Researcher: Which surface does this 64-residue minibinder cover on its target, a DUF1273 family protein from Lachnospiraceae?

Target: MKMCVTGHRPNKLYGYDLTDDRWIALKEDFKQILIENKCDEAITGMALGVDTIFAYAVLELKEDGHDIKLHCAVPCRNFSGKWNIYDRVKYRNIISLADTVKLVSDEEYKPYLMQKRNEYMVDHSDKVIAVWDGSKSGTKNCIDYAKKVGKDIIFVQP

Starting binder: SLERKKRIVKKMFEAGKKELRRLKKAGASDKEKEDIADEILYEMSKVDPFFGKVYSEEFFEIIQ

Structure prediction before any mutation:
Amino acid sequence: MKMCVTGHRPNKLYGYDLTDDRWIALKEDFKQILIENKCDEAITGMALGVDTIFAYAVLELKEDGHDIKLHCAVPCRNFSGKWNIYDRVKYRNIISLADTVKLVSDEEYKPYLMQKRNEYMVDHSDKVIAVWDGSKSGTKNCIDYAKKVGKDIIFVQP
Amino acid sequence: SLERKKRIVKKMFEAGKKELRRLKKAGASDKEKEDIADEILYEMSKVDPFFGKVYSEEFFEIIQ
């Protein structure tokens, strides 16, 4: 079972401090979903917020002895280059611990490359986990693509 | 255990503050101080990536 995640950036959810109890609770929810679905490969888009928390959920399952692989789908070159240091060190940590890393587009940031990365993740997954508040967003764009290509979606309420 | 990891990270943070204060007093360049802060935070993230954002904020207050 291959699964990817889509969800909101920190400013639309629980903020930029990942020690917030709501971020921690979401991480535990992800671990439960991955176990229940017998996920053996989990795919993150490496964005701040949901993507980062999902990556750490997977890494914690690996540390606990679960047979699960982390695949990182990076949308473009230097994706984290303008992030503050708090976020960049977590990015470095996740990349260093991932089983595989894919640079989806070998070019500089352009807005449409985020959706190209989303489509790559959905195409390589059996199911999509979506953390979505109902608003128009990159999360909605990913959900719409998943529906279009016939992938099952597990919704997690923020 | 998670509590042990948090205690280790706090010790790394306290030692990191001492090192950064030493570098500032020694007249180290802005780049050198920032690079050392980056590496200390990275080593902390290997132990427990869920250390509070306040730790990075305090480091950068010291080196300014």

Modeller: A mostly helical one. It includes the target's stretch from I85 to N93, which mixes hydrophobic and basic side chains, and a patch formed by its L18, I24, K27, I53 and Y56. All structures and binding effects here are computed, not measured, and may be mistaken. Each design is made from the best so far, the incumbent, and compared with it.

Researcher: Binder loop residue G52 only grazes target D17, T19 and Y86. Could G52→P boost binding?

Modeller: Yes, a large boost is predicted, and this becomes the incumbent. P52 just brushes target Y86, while binder S45 now rests against target V89. With so little direct contact, proline probably helps by stiffening the loop in a useful shape.

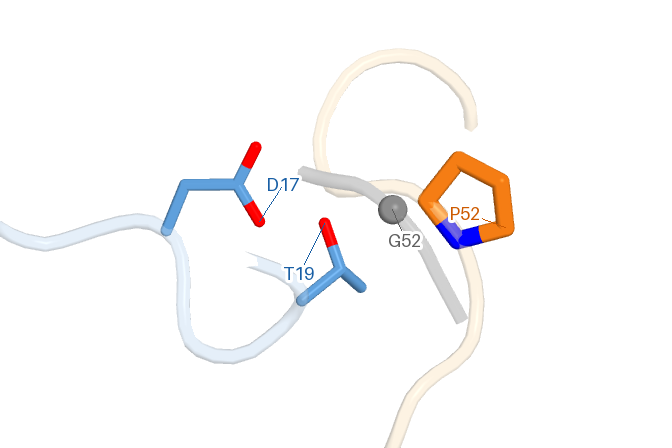
G52→P beside target D17 and T19, with the old side chain gray, the new one orange and target residues blue. The close-ups each come from a single predicted structure, whose polar contacts are dashed; a bond that most other predictions lack is treated as absent in the text.

Researcher: Y42, on the binder's second helix, lies against target V89, R92 and N93. Does Y42→I give the target a stronger partner?

Modeller: No, a far weaker one in the predictions. No reliable bound arrangement emerges. A short, branched isoleucine probably cannot span the surface that the ring covers.

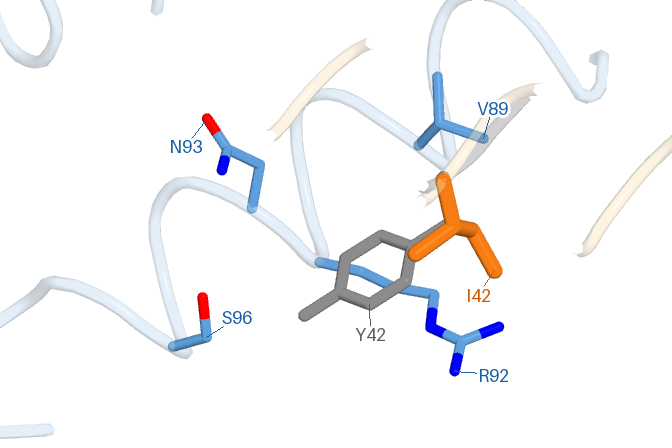
Y42→I with target V89, R92, N93 and S96.

Researcher: Binder loop residue P49 touches target Y56 and makes a backbone hydrogen bond to target K90. Is P49→M an upgrade or a downgrade?

Modeller: A large predicted downgrade. Methionine keeps both interactions, but binder S45 loses target V89, and binder F60 loses target I85. Proline's rigidity may help position the flanking helices.

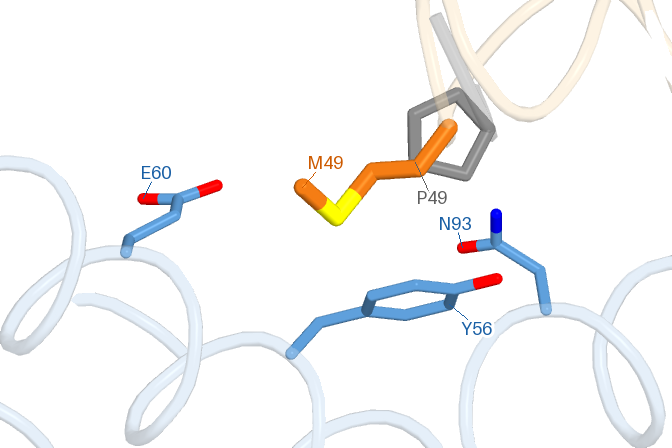
P49→M with target Y56, E60 and N93.

Researcher: Next in the binder's loop, F50 nestles among target L18, I24, K27, I53 and Y56. Would F50→V make binding worse or better?

Modeller: Far worse, as modelled, with no dependable placement on the target. Valine is presumably too small to fill this largely hydrophobic pocket.

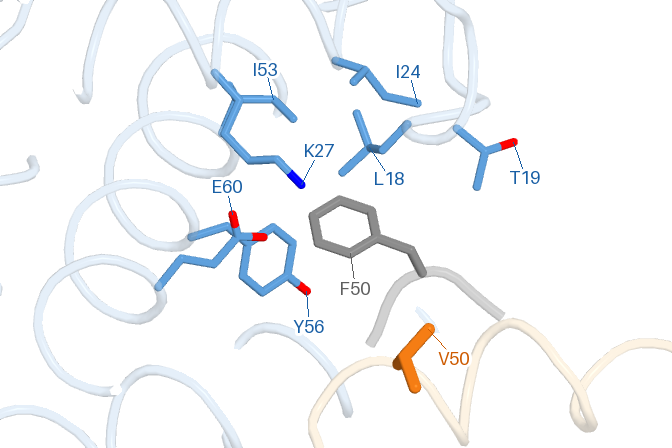
F50→V with target L18, I24, K27, I53 and Y56.

Researcher: Binder L41 contacts target I85, Y42 covers target V89, R92 and N93, and F51 meets target Y86 through packing and a backbone hydrogen bond. Claim: a design with L41→M, Y42→M and F51→M binds about as well as the incumbent. True or false?

Modeller: False; it is predicted to bind far worse, and its position is uncertain. Flexible methionines may fit less snugly than the leucine and rings they replace, though no single change can be blamed.

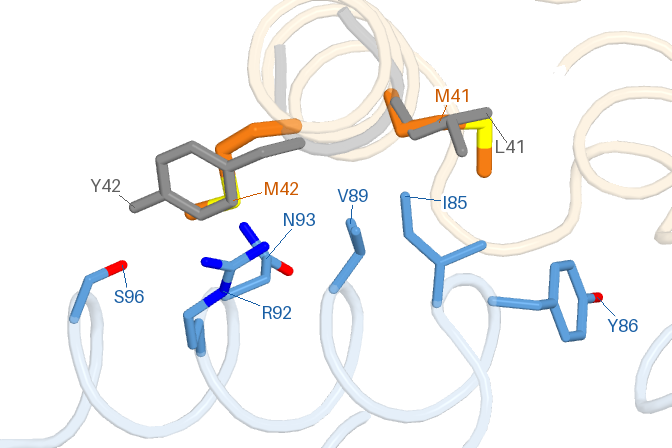
Y42→M and L41→M with target I85, V89, R92 and N93.

Researcher: S56, on the binder's third helix, sits against target Y86. Could S56→W strengthen binding?

Modeller: No, predicted binding falls. Tryptophan reaches target N84, I85 and Y86, but binder L41 loses target I85, and the backbone bond from binder P49 to target K90 disappears. The bulky ring seems to win its contacts by unsettling others.

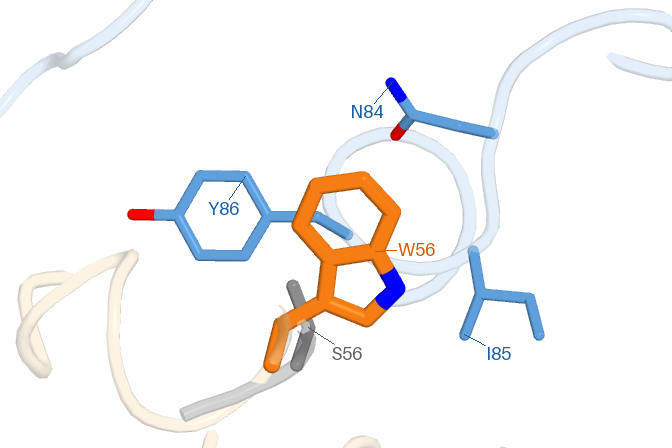
S56→W with target N84, I85 and Y86.

Researcher: Binder E39 forms a salt bridge with target R92, K46 skims target N93, and F50 fills the pocket around target I24. Do E39→Q, K46→N and F50→W together make a stronger partner?

Modeller: No, a much weaker one is expected, and the complex cannot be modelled with confidence. Glutamine gives up the charge pairing and tryptophan may overfill the pocket, but the effects cannot be separated.

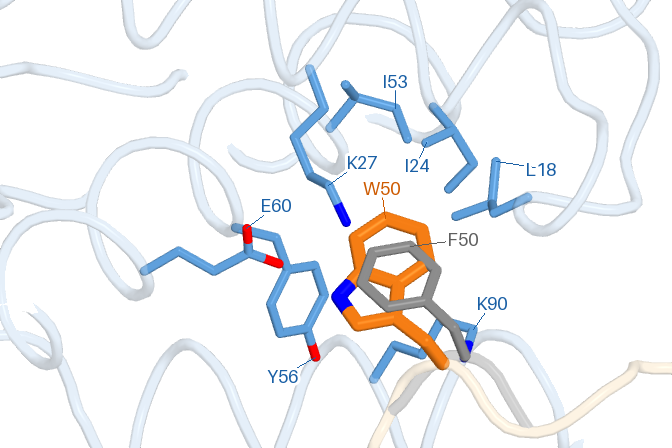
F50→W with target L18, I24, K27, I53 and Y56.

Researcher: K53, early in the binder's third helix, leans on target Y86. For binding, is K53→G a step up or down?

Modeller: A long step down in the predictions, leaving no clear binding mode. Glycine removes the side chain that met the target's ring, and it may also loosen the helix.

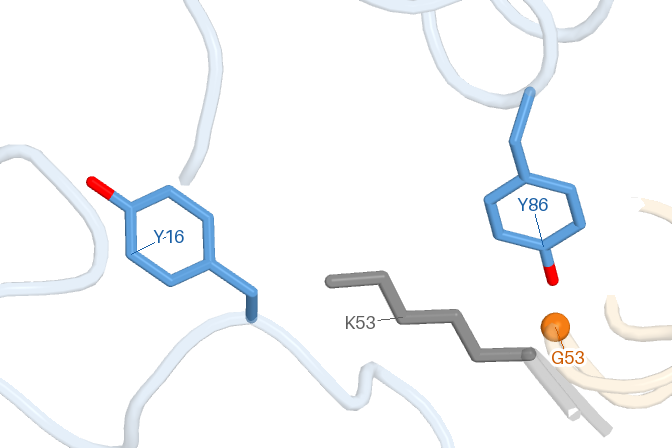
K53→G with target Y16 and Y86.

Researcher: Back to binder F50, among target L18, I24, K27, I53 and Y56. Hypothetically, would F50→I be worse or better?

Modeller: Computed binding is far worse, with no trustworthy docked structure. As with valine, being hydrophobic appears insufficient; the pocket probably suits phenylalanine's reach and flat shape.

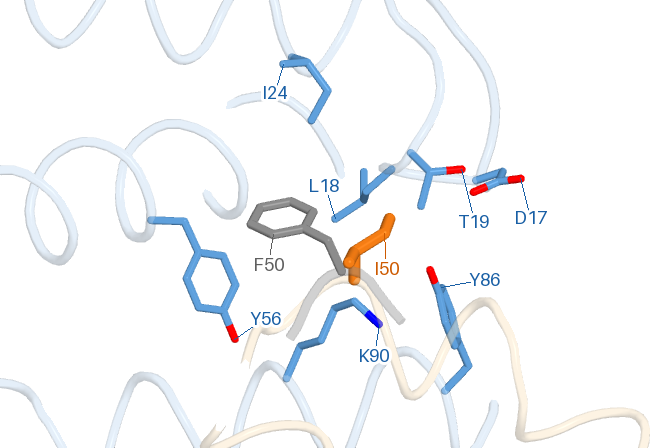
F50→I laid onto the earlier design's pose, with target L18, I24 and Y56.

Researcher: On the binder's second helix, D38 touches target I85, Y42 spans target V89, R92 and N93, and S45 meets target V89. True or false: combining D38→V, Y42→W and S45→Q leaves binding about equal?

Modeller: False; predicted binding is far worse, and the binder finds no convincing position. Larger residues at 42 and 45 could crowd the target's helix, though the valine may contribute too.

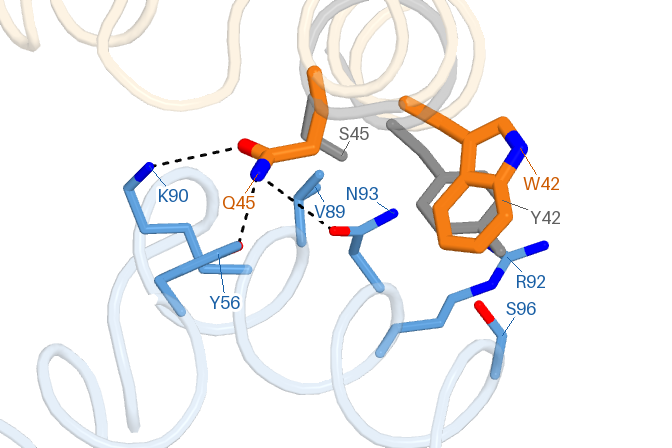
Y42→W and S45→Q with target V89, K90, R92 and N93.

Researcher: Binder E39 pairs with target R92, Y42 lies over that arginine and its neighbours, and F50 occupies the hydrophobic pocket. Could E39→K, Y42→M and F50→H boost binding?

Modeller: No, they are predicted to reduce it sharply, and the new contacts are too uncertain to describe. Lysine may repel the arginine, methionine lacks a ring, and histidine brings polarity into the pocket. Any of these could matter.

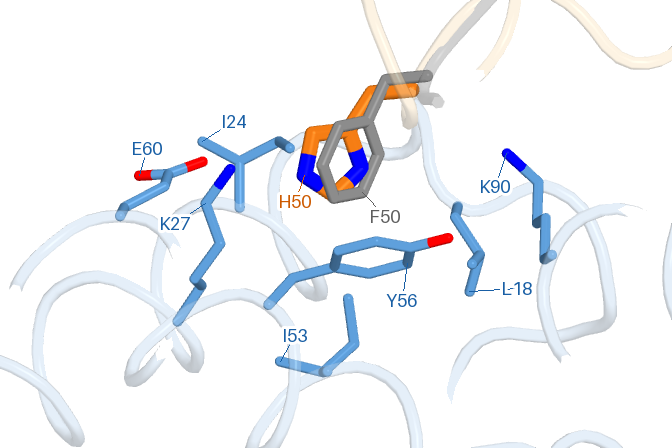
F50→H with target L18, I24, K27, I53 and Y56.

Researcher: K46, on the binder's second helix, makes only glancing contact with target N93. Does K46→I offer a stronger partner than the incumbent?

Modeller: No, a weaker one, as computed, so the incumbent still carries only G52→P. Isoleucine touches target N93 just as lightly, and the contacts don't explain the drop.

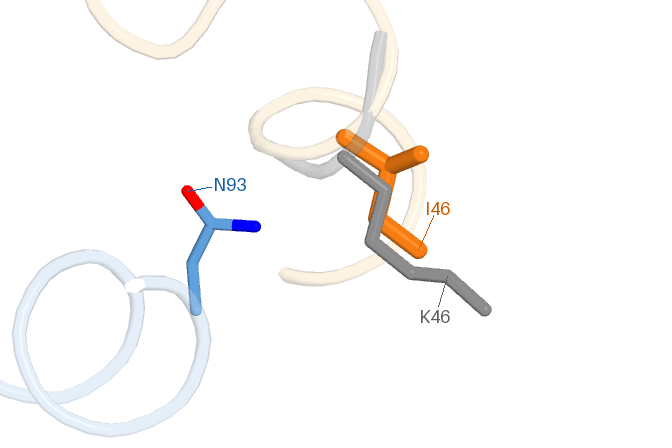
K46→I with target N93.

Researcher: F60, on the binder's third helix, rests on target I85. Is F60→E an upgrade or a downgrade?

Modeller: A predicted upgrade, and it is carried forward. Glutamate still contacts target I85. Binder K53 gains target Y16, although binder S45 eases off target V89 and binder F51 loses its backbone bond to target Y86. A negative charge may suit the basic target helix, but these mixed shifts leave the cause open.

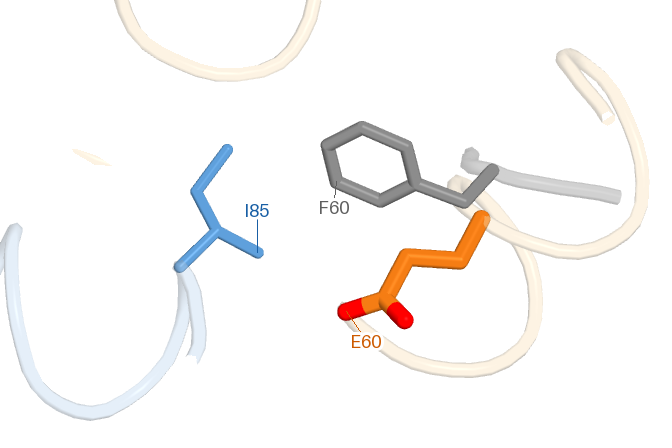
F60→E with target I85.

Researcher: Binder S45 now only brushes target V89 and N93. Would S45→V make binding worse or better?

Modeller: Better, according to the predictions, making this the incumbent. Valine fits against target V89, K90 and N93. Binder F51 regains its backbone bond to target Y86, and binder K53 adds one to target D17. A compact hydrophobic group probably fills space that serine leaves empty.

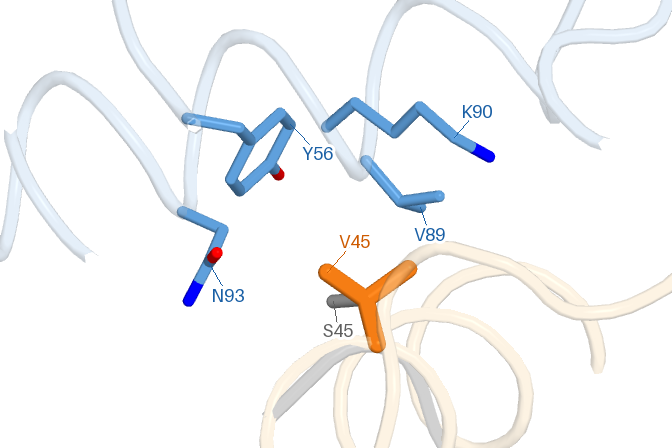
S45→V with target Y56, V89, K90 and N93.

Researcher: Binder I36 has no steady target contact. Binder D38 touches target I85 and forms salt bridges with target R88 and R92, while binder K53 contacts target Y16, D17 and Y86. Claim: a design with I36→A, D38→N and K53→L roughly equals the incumbent. True or false?

Modeller: False; it is predicted to bind better, and all three changes stay. A36 remains out of contact, and N38 keeps target I85 without the salt bridges. L53 retains lysine's contacts, including the backbone bond. Leucine may suit the two target tyrosines, but no change is isolated, so the credit belongs to the set.

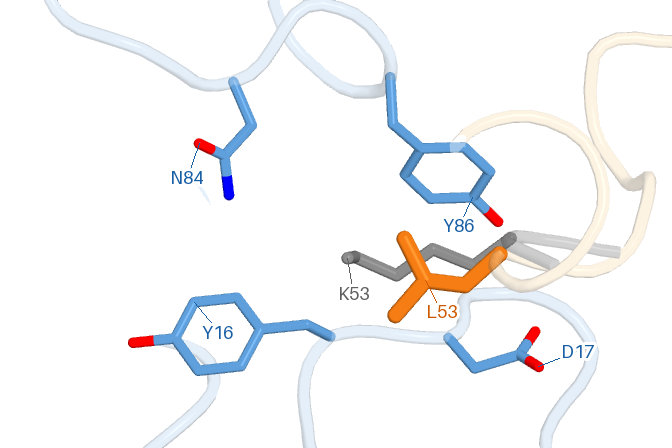
K53→L with target Y16, D17, N84 and Y86.

Researcher: Binder V45 is tucked against target V89, K90 and N93. Could V45→F improve binding?

Modeller: No, a large loss is predicted. Phenylalanine keeps those neighbours and adds target Y86, but binder P49 loses its backbone bond to target K90, and binder L53 loses both its packing and its bond with target D17. The ring probably wedges the surfaces apart.

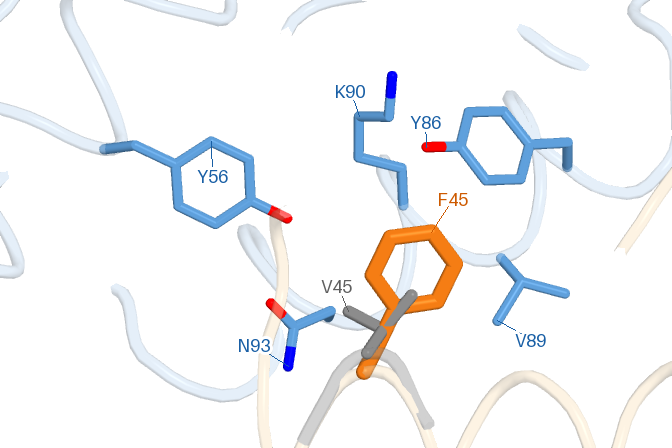
V45→F with target Y86, V89, K90 and N93.

Researcher: Binder Y42 covers target V89, R92 and N93, and now also hydrogen-bonds to target S96. Does Y42→F give the target a stronger partner?

Modeller: No, an equivalent one in the predictions, so the incumbent keeps tyrosine. Phenylalanine preserves the packing without the hydrogen bond, suggesting that the ring matters more than the hydroxyl.

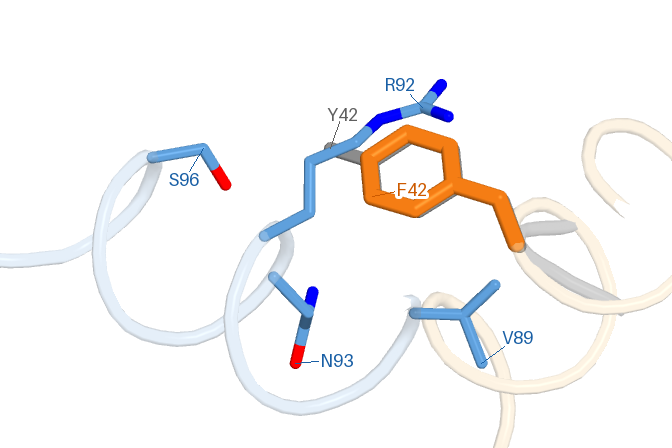
Y42→F with target V89, R92, N93 and S96.

Researcher: Which design ranks highest overall?

Modeller: The one carrying I36→A, D38→N, S45→V, G52→P, K53→L and F60→E. It is predicted to bind far better than the start, with a confidently modelled interface.

Its sequence: SLERKKRIVKKMFEAGKKELRRLKKAGASDKEKEDAANEILYEMVKVDPFFPLVYSEEFEEIIQ

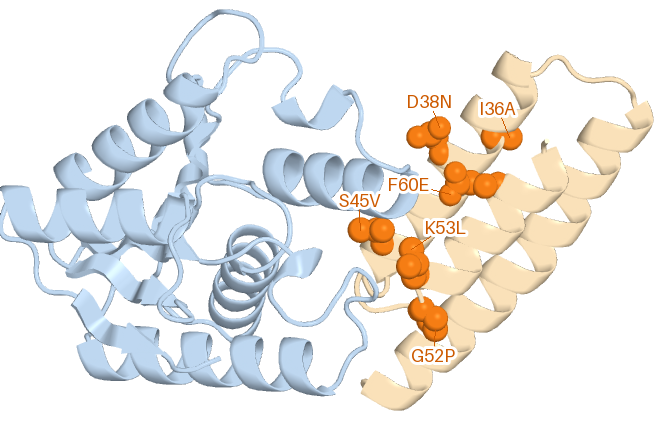
The whole final complex, with the target pale blue, the binder pale orange and side chains that differ from the start as orange spheres.

Researcher: What does this target want from a binder?

Modeller: The predictions favor two aromatic anchors. One is phenylalanine at binder position 50, in the pocket of target L18, I24, K27, I53 and Y56. The other is tyrosine or phenylalanine at 42, across target V89, R92 and N93. Around them, the binder fares best with a compact valine at 45 and loop prolines at 49 and 52.

They also favor glutamate over phenylalanine at binder position 60, and a side chain at 53 that can lie against target Y16 and Y86, as leucine does. The best design keeps binder L41 on target I85 and V89, binder F51 on target Y86, and salt bridges from binder K5 and E39 to target E63 and R92 respectively, though none of these is tested alone.

The changes to avoid are short, branched replacements for either anchor, methionine at 49, glycine at 53, isoleucine at 46, and large rings at 45 or 56. Those rings touch more of the target locally, yet contacts elsewhere are lost and predicted binding falls.